# Nanobody mutations against a GNAT family N-acetyltransferase

The target is a GNAT family N-acetyltransferase from Enterobacterales.

Target sequence: MPATKGYATEFARTVIAYGFDECQLPVIDAAVRPDHFASQRVLEKAGLRCYDQFHDVPGAPASLLYELRAQTWRDQGTPK

Starting nanobody, numbered sequentially along the chain: QVQLVESGGGLVQAGGSLRLSCAASRRTSSIDAMAWFRQAPGKEREFVAKIKLSDGSTTYGDSVKGRFTISRDKGKNTVYLQMDSLKPEDTAVYYCAAREPLVYDGAFFFLTYWGQGTQVTVSS

All structures and binding effects described here are computed, not measured.

## CDR2 and the CDR3 loop

The binder mutant Lys52Arg/Val103Pro ranks higher than the starting design and becomes the reference, the running best on which later mutants are built. Neither position, 52 in CDR2 or 103 in CDR3, touches the target consistently before or after, so contacts do not explain the gain. Proline restricts the backbone and might steady the loop.

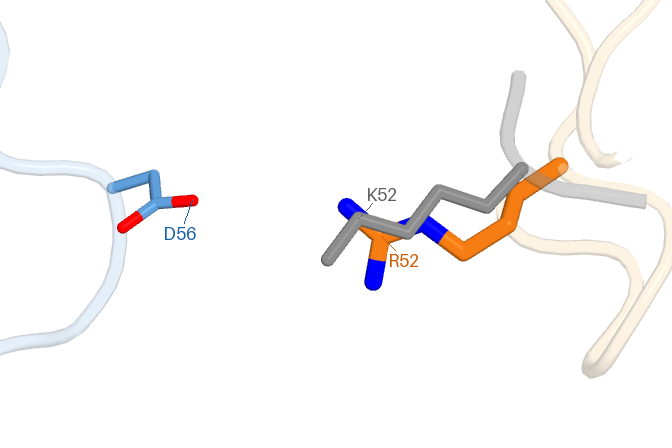
Lys52Arg is shown with target Asp56, with the old side chain gray, the new one orange and target residues blue, as in all close-ups. Throughout, dashed lines are the polar contacts of just the one model drawn; the text goes by what most predictions agree on, which may be fewer bonds.

Phe110Ser/Leu111Thr, in CDR3, is predicted to impair binding and is discarded. In the reference, Phe110 forms a backbone hydrogen bond with target Asp29 and lies along the strand from Asp29 to Ala31, while Leu111 nestles against target Tyr18, Leu25 and Ile28. The mutant cannot be placed reliably, perhaps because two small polar side chains bury too little nonpolar surface.

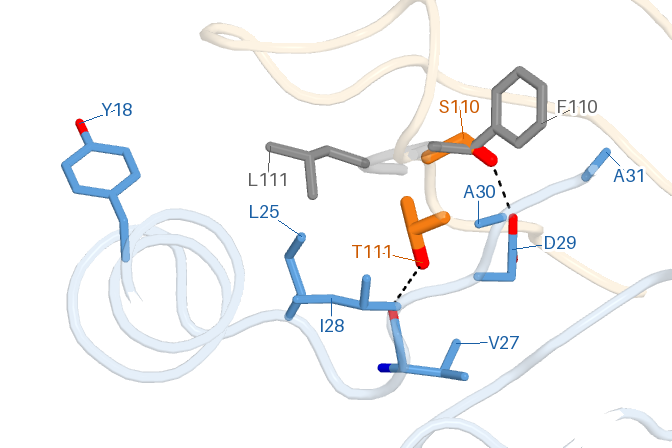
Phe110Ser/Leu111Thr is shown with target Tyr18, Leu25 and Ile28 to Ala31.

Asp105Glu/Leu111Gly ranks far lower than the reference and is also set aside. Asp105 has a backbone-mediated hydrogen bond to target Ser39, whereas the mutant has no dependable binding geometry. Glycine removes the whole side chain that meets target Tyr18, Leu25 and Ile28, a plausible cause, although the longer acid at 105 may contribute.

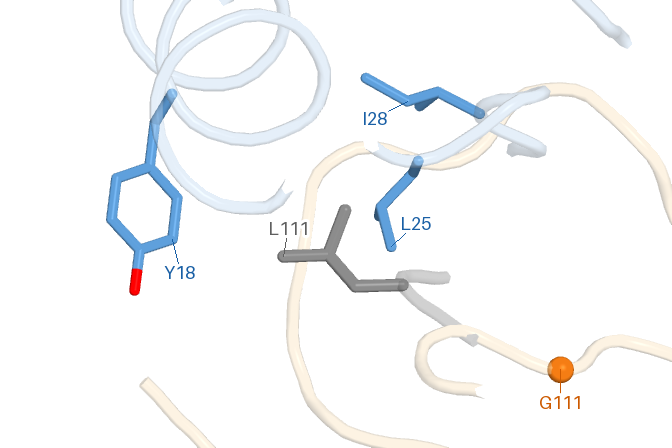
Leu111Gly is overlaid on the earlier design's pose, with target Tyr18, Leu25 and Ile28.

Leu102Val/Phe108Ile is predicted to improve binding, and both mutations are carried forward. Leu102 only grazes target Val15, and valine lightly brushes both Phe11 and Val15. Ile108 preserves the backbone hydrogen bond with target Ala31, while binder Phe110 loses its side contact with that residue. These shifts do not clearly explain the gain, though the strand preference of β-branched isoleucine could help it pair with the target strand.

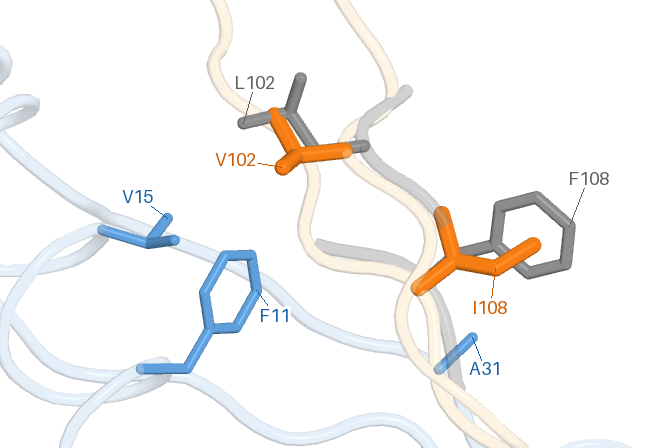
Leu102Val/Phe108Ile is shown with target Phe11, Val15 and Ala31.

Leu111Met/Thr112Ile ranks far lower, leaving the reference unchanged. Thr112 makes only a glancing contact with target Leu25, so Leu111 has more to lose, and once again its replacement comes with an uncertain pose. Methionine is hydrophobic but unbranched, which suggests that the patch formed by target Tyr18, Leu25 and Ile28 may select for leucine's shape. An effect of Ile112 cannot be excluded.

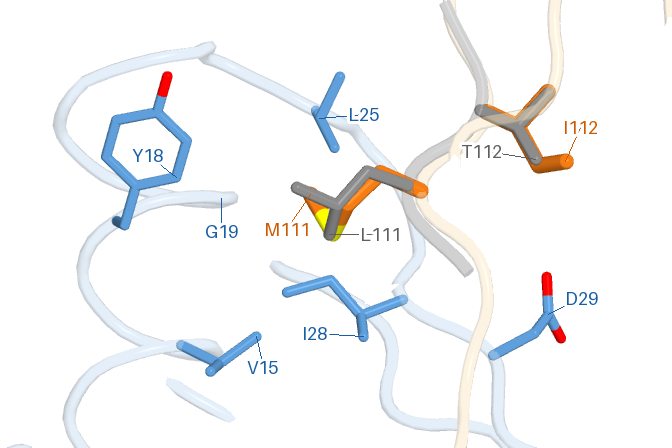
Leu111Met/Thr112Ile is overlaid on the earlier design's pose, with target Val15, Tyr18, Leu25 and Ile28.

## The target helices around Phe11 and Leu43

Ala107Met/Tyr113Leu ranks about level with the reference and is not adopted. Alanine touches target Val32, whereas methionine reaches the helix bearing Ser39, Val42 and Leu43. Binder Val102 also settles against target Phe11. Leu113, however, retains only the target Leu25 contact and gives up the one tyrosine makes with Cys23, so gains and losses may cancel.

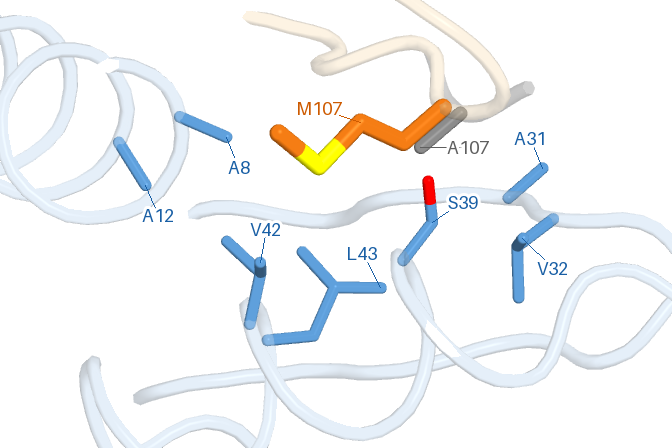
Ala107Met is shown with target Val32, Ser39, Val42 and Leu43.

Tyr104Arg/Phe109Trp is predicted to impair binding severely and is not kept. In the reference, Tyr104 rests on target Ala8 and Phe11, and Phe109 sits among target Ala12, Val15, Ala30, Leu43 and Leu48. The mutant yields no trustworthy pose. A charged arginine may suit the first nonpolar surface poorly, or tryptophan may crowd the second, and this pair cannot distinguish the two.

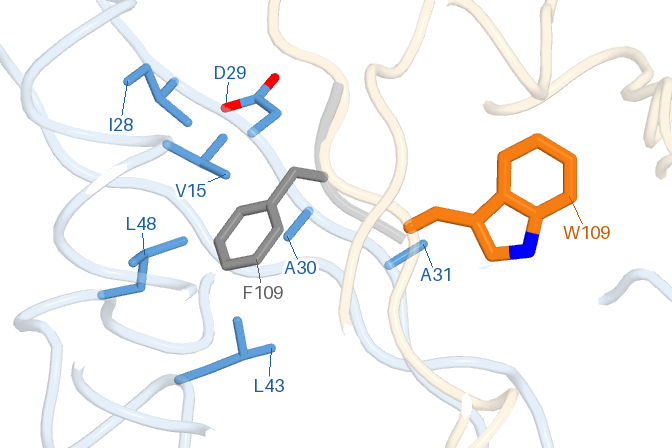
Phe109Trp is shown with target Val15, Ile28, Ala30, Leu43 and Leu48.

Gly106Asp/Ala107Ile ranks higher and becomes the reference. Glycine merely skims the target around Ala31 to Arg33, His36 and Ser39, but aspartate leans on His36 and hydrogen-bonds to both His36 and Ser39. Isoleucine trades alanine's contact with target Val32 for Ser39, Val42 and Leu43, and binder Phe109 gains target Phe11. Two very small residues thus give way to a polar side chain beside polar partners and a hydrophobic one on a largely nonpolar helix face, and either could supply the benefit.

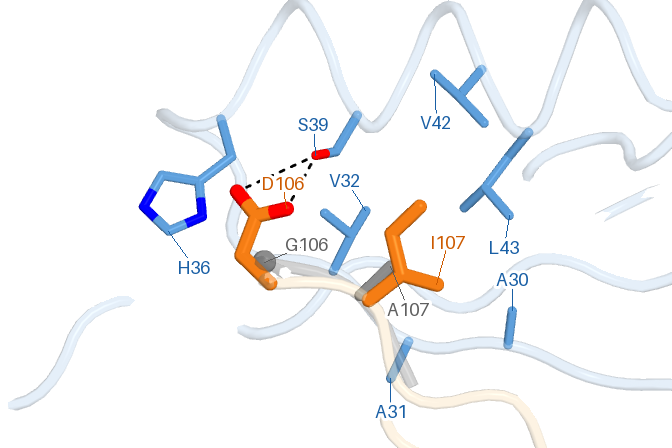
Gly106Asp/Ala107Ile is shown with target Val32, His36, Ser39, Val42 and Leu43.

## The target strand and the adjoining pocket

With Phe110Val/Tyr113Asp, the design ranks lower, and the reference stands. Valine keeps both the backbone hydrogen bond and the side contact with target Asp29. Aspartate at 113 loses target Cys23 and scarcely reaches Leu25, and the backbone-mediated hydrogen bond from binder Gln1 to target Tyr18 disappears. The contacts point toward position 113, where a short charged group replaces a ring on a nonpolar surface.

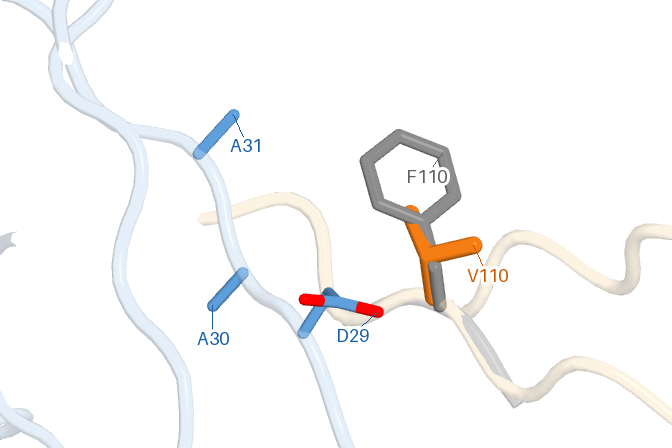
Phe110Val is shown with target Asp29, Ala30 and Ala31.

Ile107Val/Phe110Glu is predicted to impair binding and is dropped. Valine, one carbon shorter, touches target Val32 and Leu43 but no longer Ser39 or Val42. Glutamate maintains the contacts with target Asp29 yet brings a like charge beside it. Reduced helix coverage and charge repulsion are both plausible causes, and a new contact between binder Tyr104 and target Ala3 does not make up the difference.

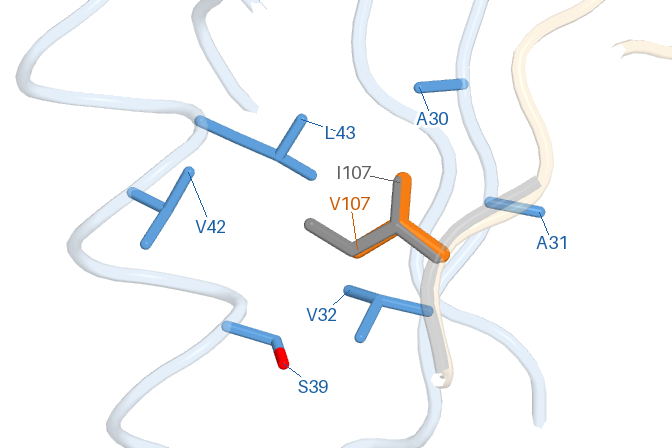
Ile107Val is shown with target Val32, Ser39, Val42 and Leu43.

Ile108Thr/Phe109Trp ranks higher and is taken as the new reference. Threonine, also β-branched, holds the backbone hydrogen bond with target Ala31. Tryptophan keeps phenylalanine's contacts with target Phe11, Ala12, Val15, Ala30 and Leu43 and adds Ile16, Ile28 and Leu48, apparently filling the hydrophobic pocket between helices and strand more completely. This casts suspicion on arginine in the earlier Tyr104Arg/Phe109Trp mutant, although positions 106 to 108 also differ between the two.

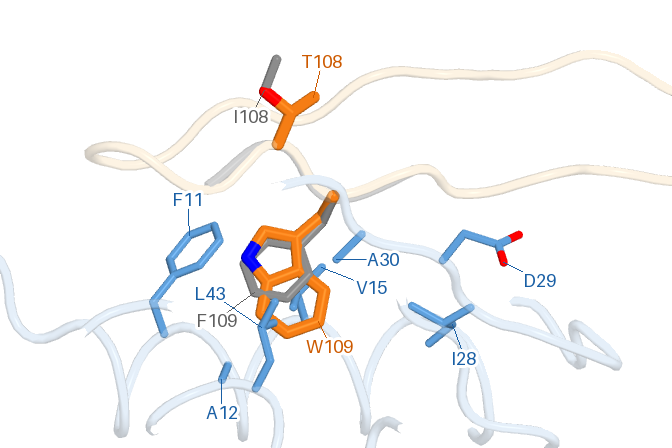
Ile108Thr/Phe109Trp is shown with target Phe11, Ala12, Val15, Ile28, Ala30 and Leu43.

Asp106Tyr/Trp109Ser ranks lower and is not retained. At position 106, the reference aspartate now simply rests against target His36, and tyrosine does likewise. Serine at 109 makes only faint contact with target Val15, Asp29 and Ala30, leaving most of the pocket vacant. Lost hydrophobic burial is the likelier explanation.

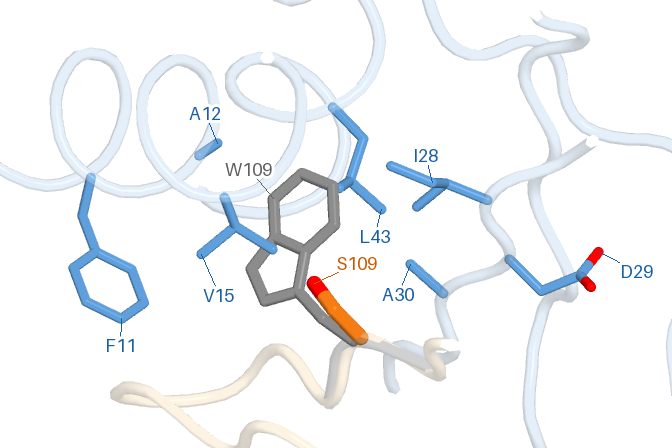
Trp109Ser is shown with target Phe11, Ala12, Val15, Ile28, Ala30 and Leu43.

## The periphery of the CDR3 interface

Thr112Ser/Tyr113Phe is predicted to impair binding, so the reference remains. Serine grazes target Leu25 as threonine does, and phenylalanine meets target Cys23 and Leu25 as tyrosine does. The mutant lacks only a methyl and a hydroxyl group, and the contacts do not account for its decline.

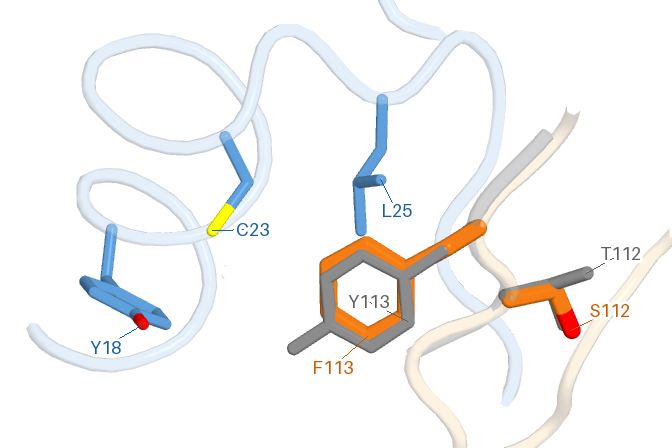
Thr112Ser/Tyr113Phe is shown with target Tyr18, Cys23 and Leu25.

Val102Leu/Phe110Tyr leaves the ranking essentially unchanged and is not carried forward. Restoring leucine at 102 exchanges a contact with target Phe11 for one with Val15 on the same helix. Tyrosine at 110 engages target Asp29 just as phenylalanine does, consistent with room for a hydroxyl there.

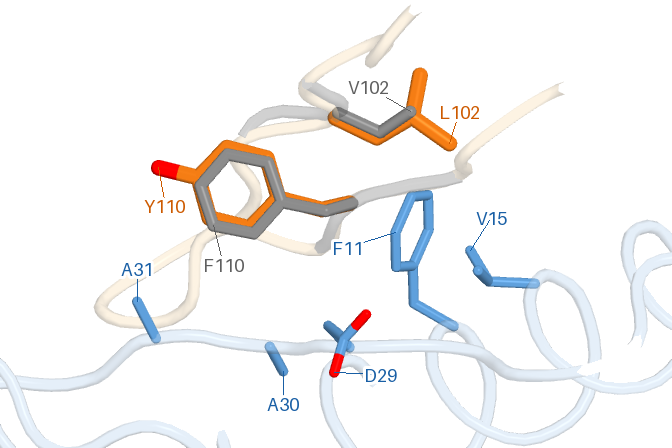
Val102Leu/Phe110Tyr is shown with target Phe11, Val15 and Asp29 to Ala31.

Tyr104Val/Asp106Ser ranks lower than the reference and is discarded. Serine stays against target His36 and forms hydrogen bonds to His36 and Ser39. Valine, however, reaches only target Phe11, whereas tyrosine also covers Tyr7 and Ala8, and binder Val102 and Trp109 both lose contact with Phe11. The ring at 104 may therefore organize a hydrophobic cluster whose loss outweighs the added hydrogen bonds.

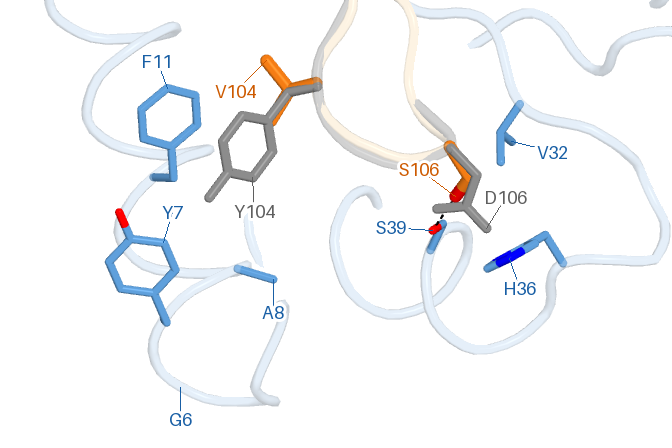
Tyr104Val/Asp106Ser is shown with target Tyr7, Ala8, Phe11, His36 and Ser39.

Asp106Glu/Phe110Leu ranks on a par with the reference, which is kept. Glutamate still lies against target His36, and leucine preserves the backbone hydrogen bond and side contact with target Asp29, although binder Tyr104 loses target Tyr7. Position 106 appears to accept a longer acid, and position 110 does not seem to require an aromatic ring.

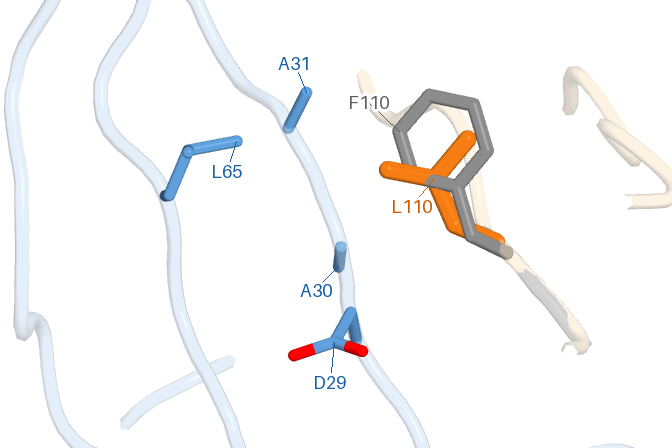
Phe110Leu is shown with target Asp29, Ala30, Ala31 and Leu65.

## The interface as a whole

The best design overall is the reference established by Ile108Thr/Phe109Trp. It carries Lys52Arg/Leu102Val/Val103Pro/Gly106Asp/Ala107Ile/Phe108Thr/Phe109Trp and ranks far higher than the starting nanobody, with an interface predicted at moderate confidence.

Final sequence: QVQLVESGGGLVQAGGSLRLSCAASRRTSSIDAMAWFRQAPGKEREFVAKIRLSDGSTTYGDSVKGRFTISRDKGKNTVYLQMDSLKPEDTAVYYCAAREPVPYDDITWFLTYWGQGTQVTVSS

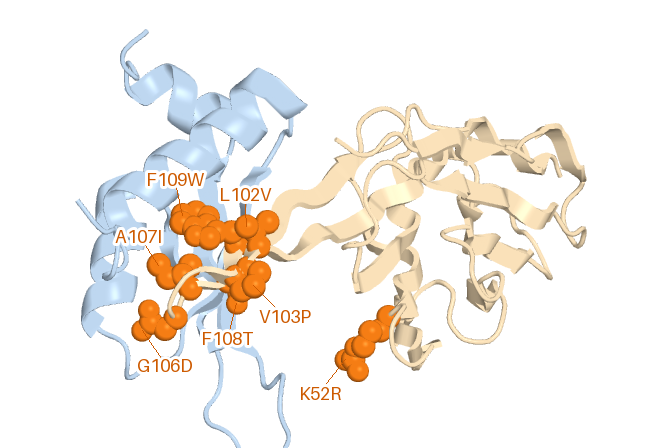
The whole final complex is shown with the target pale blue, the binder pale orange and side chains that differ from the start as orange spheres.

Because every mutant changes two residues, preferences at single positions are inferences. The predictions favor a CDR3 that pairs through its backbone at 108 and 110 with target Ala31 and Asp29, while presenting hydrophobic side chains to the surrounding surface. They favor tryptophan at 109 in the central pocket, leucine at 111 against target Tyr18, Leu25 and Ile28, and isoleucine at 107 against target Ser39, Val42 and Leu43. Tyrosine is preferred at 104, over target Tyr7, Ala8 and Phe11, and at 113, over target Cys23 and Leu25. Binder framework residues Gln1 and Trp114 complete that edge at target Cys23 and Pro26.

There is more latitude elsewhere in the binder. The models accept valine or leucine at 102, aspartate or glutamate at 106 beside target His36, isoleucine or threonine at 108, and phenylalanine, tyrosine or leucine at 110. They argue against replacing Leu111, shrinking the side chains at 104, 107 or 109, trimming Thr112 and Tyr113 together, placing charges on the nonpolar surfaces met by 104 and 113, and setting an acid at 110 beside target Asp29.